# Designing a minibinder for a Eubacterium ImmA/IrrE metallo-endopeptidase

The target is an ImmA/IrrE family metallo-endopeptidase from Eubacterium, possibly a single domain of the full protein.

Target sequence: MSAYIEAAAIETLRKYKTADPFEILDLIKADVHFANMGTLRGLYHYVRRNVYVYIDCRLDHYNKRAVAAHELAHYVLHRTENRLFLNSSLYSTSRFEREANEFAAYLMWYGGEWQIEEFSGSSIREISCYTKIPVHYLELIL

The binder is a helical miniprotein of 79 residues.

Starting sequence: QTTEEKLEEYLEKTKNPDVKELVERVIEAVKEGKDYVPVLKEQVEKVEEREAKKEDIPGGLEAVYDAIVDIVEIILGLR

The target's site spans strands and loops. It mixes hydrophobic residues, including Met37, Leu43, Leu84 and Leu86, with polar ones such as Thr39, His45, Tyr54 and Asn82, and the positively charged Arg48 and Arg83. The binder meets it mainly through helices 3 and 4.

All structures and binding changes here are computed predictions, not measurements. Each mutant is made from the baseline, the best design so far, and compared with it.

## Mutant 1

Problem: Is there any binding benefit from I71A and L76I, both in helix 4?

Solution: Yes, a large predicted benefit. Binder Leu76 rests against target Met37, whereas Ile76 also reaches Ala35, suggesting that its branching suits this hydrophobic patch. Position 71 has no lasting target contact before or after. Elsewhere, binder Tyr36 gains a hydrogen bond to the target's Met37 backbone, while binder Val37 and Val69 pick up target Thr39 and Tyr54, respectively. Neither substitution is tested alone, and both enter the baseline.

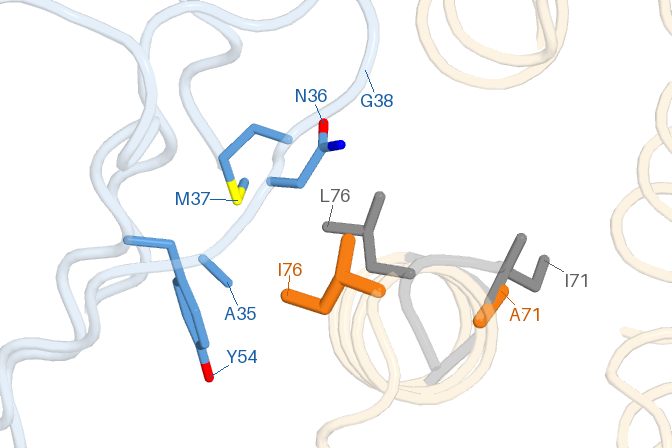
L76I and I71A, with old side chains in gray, new ones in orange, and target Ala35, Met37, Tyr54 and neighbours in blue. Each close-up shows one of several predicted models, with close polar atoms joined by dashes; the text follows the consensus of the predictions, so the two can differ.

## Mutant 2

Problem: True or false: with Y65L and I76L in helix 4, the binder no longer binds as well as the baseline.

Solution: True, it is predicted to bind less well. Binder Leu65 keeps the tyrosine's packing against target Arg83 and Leu84, but Leu76 gives up target Ala35. Helix 3 gains contacts around target Leu84 and Leu86, while binder Asp35 and Tyr36 let go of target Thr39 and Met37. Those losses may outweigh the gains. The baseline stays.

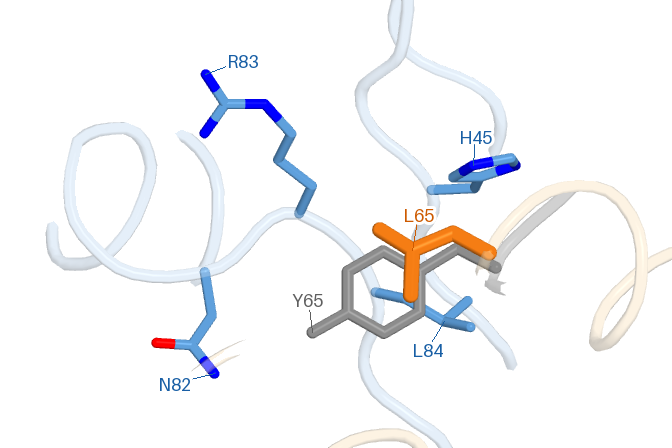
Y65L beside target His45, Asn82, Arg83 and Leu84.

## Mutant 3

Problem: Identify the impact of L40A in helix 3 and Y65F on binding strength.

Solution: Predicted binding strength decreases sharply. Lacking the tyrosine hydroxyl, binder Phe65 keeps target Leu84 but loses Arg83. Binder position 40 only grazes target Leu86 as either leucine or alanine, so any cost of shrinking it may lie in the binder's own packing. Neither substitution is kept.

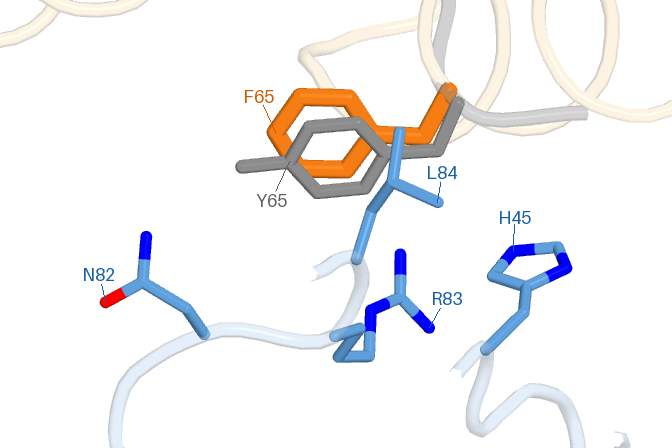
Y65F with target His45, Asn82, Arg83 and Leu84.

## Mutant 4

Problem: Does binding benefit from E8K in helix 1 and V44K in helix 3?

Solution: Yes, a benefit is predicted. Binder Val44 hardly reaches target Leu84 and Leu86, whereas Lys44 lies against Leu84 and hydrogen-bonds to its backbone. Lysine suits this double role, with a long hydrocarbon stem and a hydrogen-bond donor at its tip. Position 8 has no persistent target contact either way, making V44K the likelier contributor, though it is not isolated. Both join the baseline.

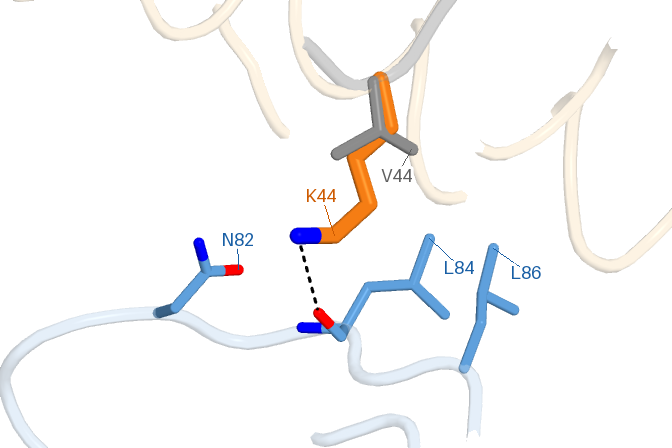
V44K near target Asn82, Leu84 and Leu86.

## Mutant 5

Problem: True or false: with the loop substitution D35T and with Y65E, binding falls below the baseline.

Solution: True, modelled binding is far weaker. Binder Thr35 preserves the aspartate's hydrogen bond and packing with target Thr39. Binder Glu65 still lies against target Arg83 and Leu84, but trades the baseline tyrosine's hydrogen bond to Asn82 for a salt bridge with Arg83. Binder Glu62 and Asp66 lose their salt bridges to target Arg48, and Glu62 leaves target Val47. The new charge pair may not repay these losses. The baseline holds.

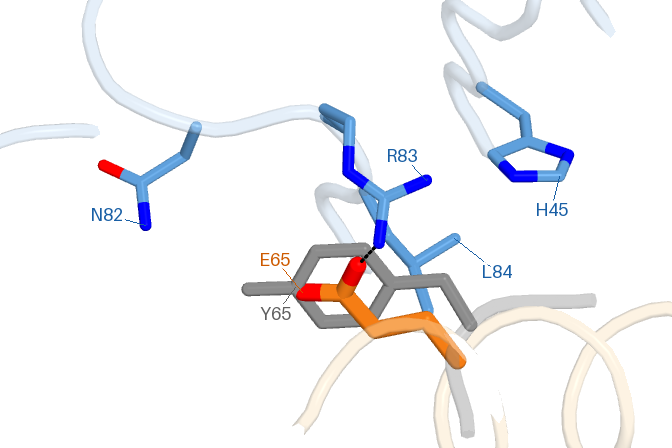
Y65E alongside target His45, Asn82, Arg83 and Leu84.

## Mutant 6

Problem: How do Y36L and K41L, both in helix 3, affect binding strength?

Solution: Computed binding strength is essentially unaffected. Binder Leu36 loses the tyrosine's hydrogen bond to the target's Met37 backbone. Binder Leu41 still touches target Leu86 but cannot reproduce lysine's hydrogen bond to Ser88. New contacts from binder Asp35, Val37 and Pro38 to target Tyr91 may compensate. The pair is not carried forward.

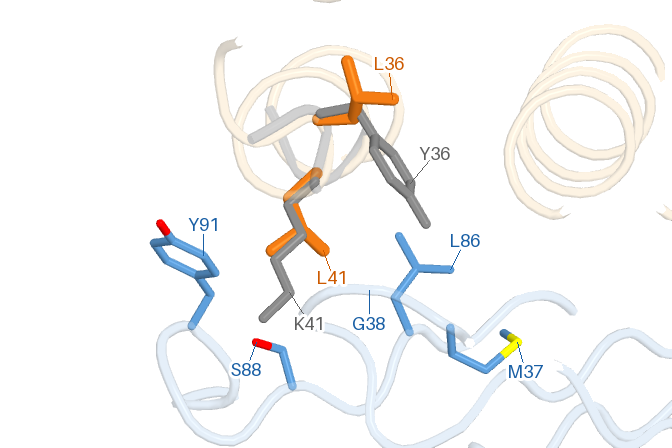
K41L and Y36L with target Met37, Gly38, Leu86, Ser88 and Tyr91.

## Mutant 7

Problem: Is there any binding benefit from E48D in helix 3 together with Y65E?

Solution: No real benefit or harm is predicted. Binder position 48 only brushes target Asn82 with either acid. Binder Glu65 retains target Leu84 but loses Asn82 and Arg83. In possible compensation, binder Glu62, though leaving target Val47, pairs with Arg83, and binder Asp66 hydrogen-bonds to target His45. Unlike in mutant 5, the salt bridges to target Arg48 survive, so the effect of Y65E appears to depend on context. The baseline is unchanged.

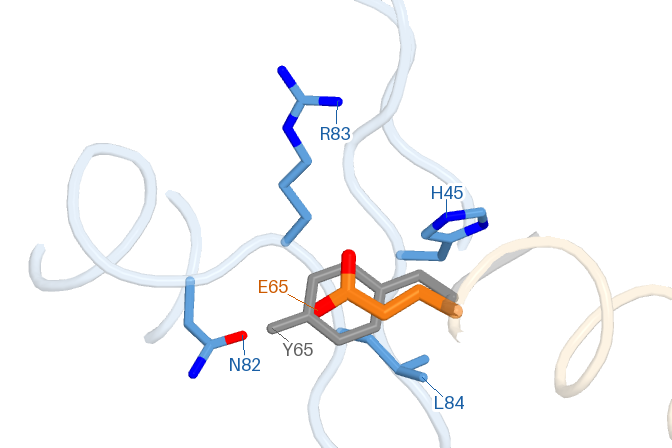
Y65E near target His45, Asn82, Arg83 and Leu84.

## Mutant 8

Problem: True or false: with Y65S and E73M in helix 4, the binder no longer matches the baseline.

Solution: True, it is expected to bind much less well. The binder's small Ser65 touches target Leu84 but not Asn82 or Arg83. Binder Met73 stays against target Tyr54 without glutamate's hydrogen bond. Contacts with target Val47 and Arg48 also vanish, and extra packing around Leu84 and Leu86 apparently cannot make up the difference. Both substitutions are dropped.

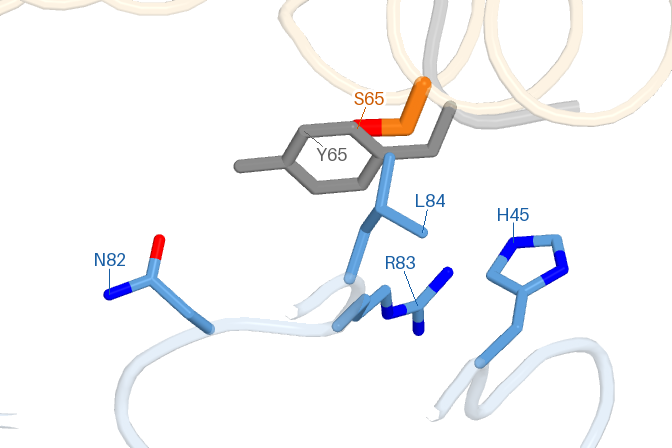
Y65S beside target His45, Asn82, Arg83 and Leu84.

## Mutant 9

Problem: Identify the effect of E48H and Y65V on binding strength.

Solution: Predicted binding strength decreases. Binder His48 loses an already marginal contact with target Asn82. Of the tyrosine's target partners, Val65 keeps only Leu84, perhaps for lack of reach. Binder Lys44 stops packing against that leucine, and binder Glu62 exchanges target Val47 and Arg48 for Arg83. The baseline stands.

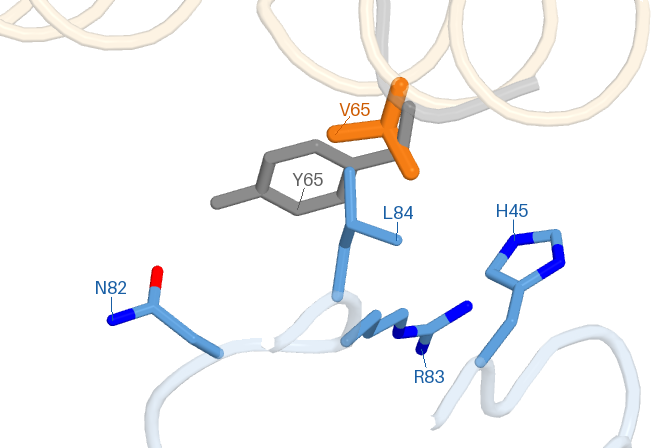
Y65V with target His45, Asn82, Arg83 and Leu84.

## Mutant 10

Problem: Does binding gain anything from I57V, in a loop, and Y65M?

Solution: Nothing; the pair is a predicted liability. Neither residue at binder position 57 engages the target consistently. Binder Met65 preserves packing against target Arg83 and Leu84 but lacks the hydroxyl for bonding to Asn82. That loss, along with lost contacts to target Val47 and Arg48, may contribute. Neither substitution is kept.

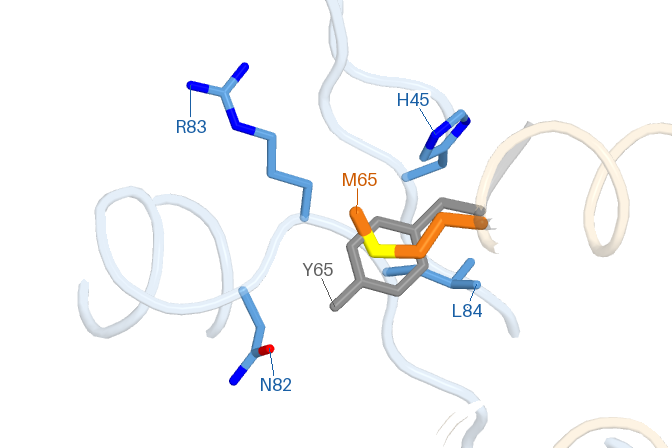
Y65M alongside target His45, Asn82, Arg83 and Leu84.

## Mutant 11

Problem: True or false: with D35Y and L40Y, the binder binds less well than the baseline.

Solution: True, and by a wide predicted margin. In the baseline, binder Asp35 hydrogen-bonds to target Thr39, and binder Leu40 skims target Leu86. The mutant cannot be placed reliably on the target, so its contacts offer no explanation. Crowding by the bulky rings is only a possibility. The baseline stays.

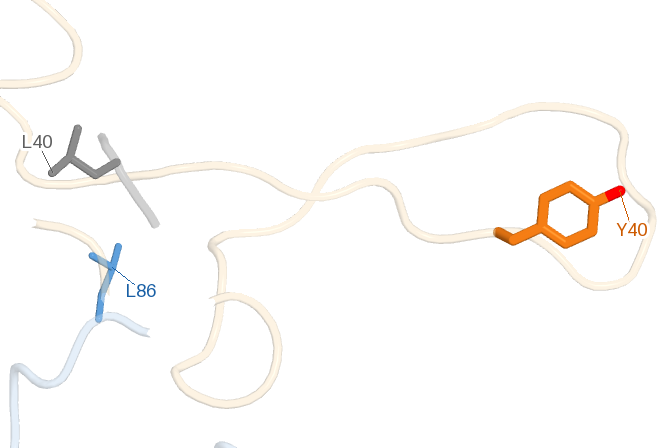
L40Y near target Leu86, with the mutant laid onto the earlier design's pose.

## Mutant 12

Problem: What do K44E and E73Q do to binding strength?

Solution: Modelled binding strength falls steeply. Binder Glu44 cannot donate lysine's hydrogen bond to the target's Leu84 backbone and scarcely meets Leu84 or Leu86. Binder Gln73 keeps the hydrogen bond to target Tyr54 but loses the packing. Contacts with target Val47 and Arg48 disappear as binder Glu62 turns to target Arg83. Either substitution could be responsible, and both are dropped.

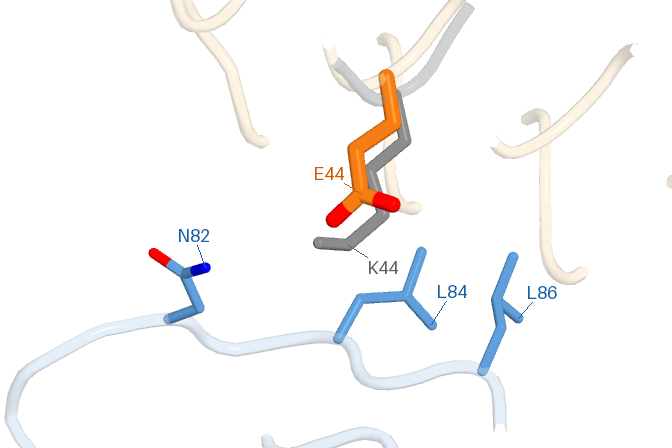
K44E beside target Asn82, Leu84 and Leu86.

## Mutant 13

Problem: Is there any binding benefit from Y36E and K44L?

Solution: None; they are a large predicted liability. Binder Glu36 loses the hydrogen bond to the target's Met37 backbone, and binder Leu44 touches target Leu84 without bonding to its backbone. On helix 4, Glu62, Asp66 and Val69 lose target Val47, Arg48 and Tyr54, respectively. Removing backbone anchors at both positions together may loosen the wider interface. The baseline holds.

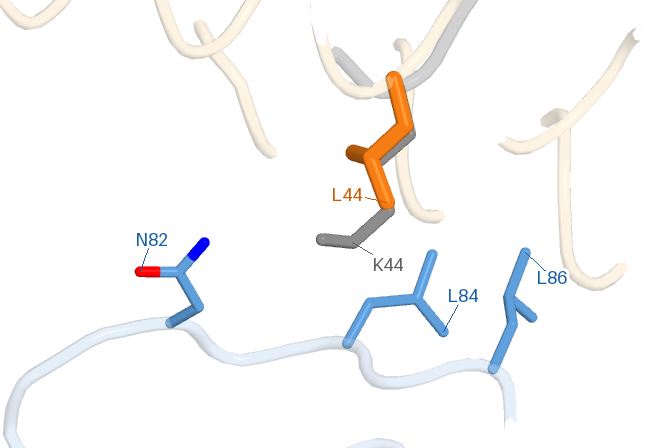
K44L with target Asn82, Leu84 and Leu86.

## Mutant 14

Problem: True or false: with K44L and Y65Q, the binder no longer binds as well as the baseline.

Solution: False; it is predicted to bind about as well. Binder Leu44 loses the backbone hydrogen bond and only grazes target Leu84. Binder Gln65 leaves target Arg83 but, like tyrosine, hydrogen-bonds to Asn82 and touches Leu84. This mimicry may help, as may a new hydrogen bond from binder Asp66 to target His45. Contacts with target Val47 and Arg48 disappear here too, so their loss need not be harmful. The baseline is retained.

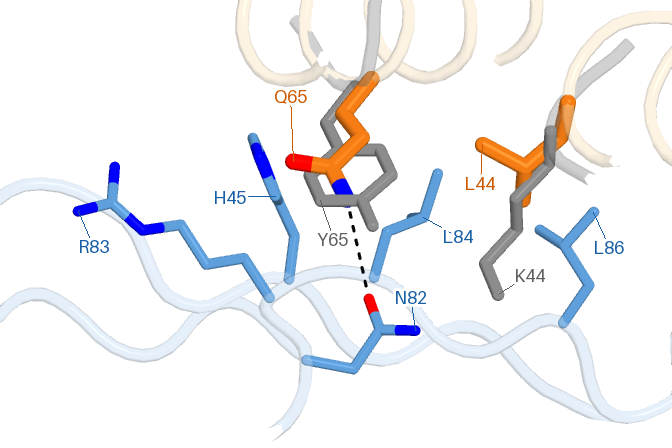
Y65Q and K44L with target His45, Asn82, Arg83, Leu84 and Leu86.

## Mutant 15

Problem: Identify the impact of L40F and Y65H on binding strength.

Solution: Computed binding strength decreases greatly. No trustworthy bound arrangement emerges, so it is unclear whether binder His65 keeps the tyrosine's contacts with target Asn82, Arg83 and Leu84. As in mutant 11, a ring replaces binder Leu40, which hardly meets the target, hinting that this position tolerates bulk poorly. Neither substitution is kept.

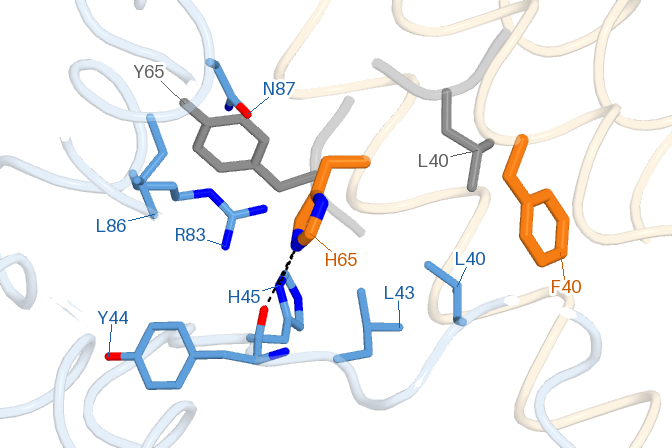
Y65H and L40F with target residues including Leu43, His45, Arg83 and Leu86.

## Mutant 16

Problem: Does binding benefit from Q43E in helix 3 and V69A in helix 4?

Solution: Yes, there is a predicted benefit. Binder position 43 has no stable target contact in either form. Binder Ala69 keeps valine's contact with target His45 but loses Tyr54, while binder Tyr65 gains packing against target Asn82. A smaller side chain might let helix 4 settle differently, but the contacts do not clearly explain the gain or assign credit. Both substitutions enter the baseline.

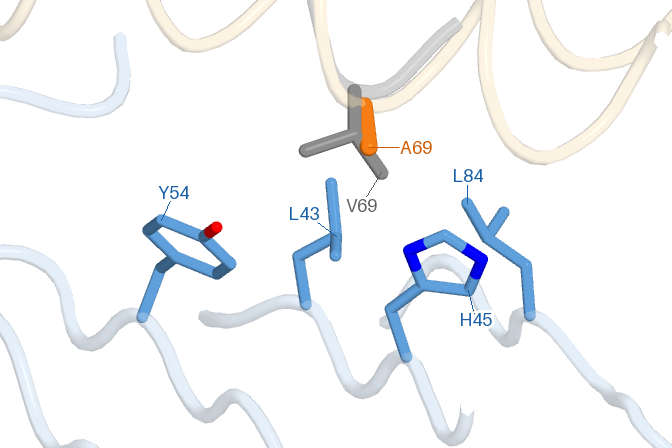
V69A near target Leu43, His45, Tyr54 and Leu84.

## The final design

Mutant 16 is the best overall, carrying E8K, Q43E, V44K, V69A, I71A and L76I. It is predicted to bind far better than the starting design, and its interface is modelled with confidence.

Final sequence: QTTEEKLKEYLEKTKNPDVKELVERVIEAVKEGKDYVPVLKEEKEKVEEREAKKEDIPGGLEAVYDAIADAVEIIIGLR

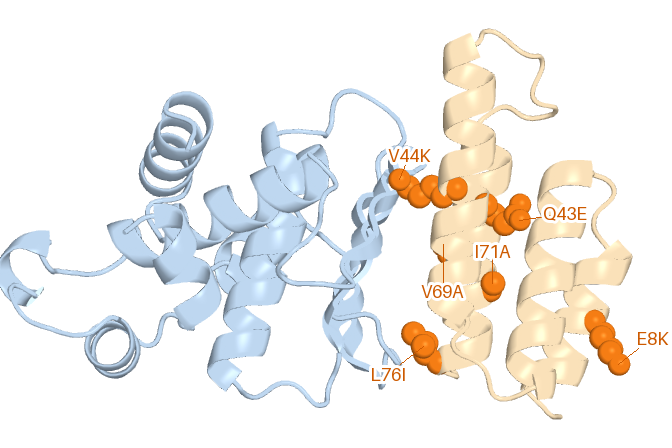
The final complex, with the target in pale blue, the binder in pale orange, and side chains that differ from the start as orange spheres.

## What this target wants

The predictions favor hydrophobic packing along binder helix 4: Ile68 against target Leu84, a small Ala69 against His45, Val72 against Leu43, and a branched Ile76 against Ala35 and Met37. Binder acids border this surface, with Glu73 hydrogen-bonding to target Tyr54, and Glu62 and Asp66 pairing with target Arg48, although that pairing is not always needed.

Around helix 3, they favor binder Asp35, Tyr36 and Val37 holding the target loop from Met37 to Leu40. Long side chains that both pack and donate hydrogen bonds suit binder positions 41 and 44, where lysines meet target Leu84, Leu86 and Ser88. At binder position 65, no mutant that replaces tyrosine improves predicted binding, though glutamine and glutamate each break even in one combination.

The predictions argue against alanine or aromatic rings at binder position 40, serine or nonpolar residues at 65, acids at 36 or 44, and removing the charge at 73. Because every substitution is tested with a partner, these preferences remain inferences.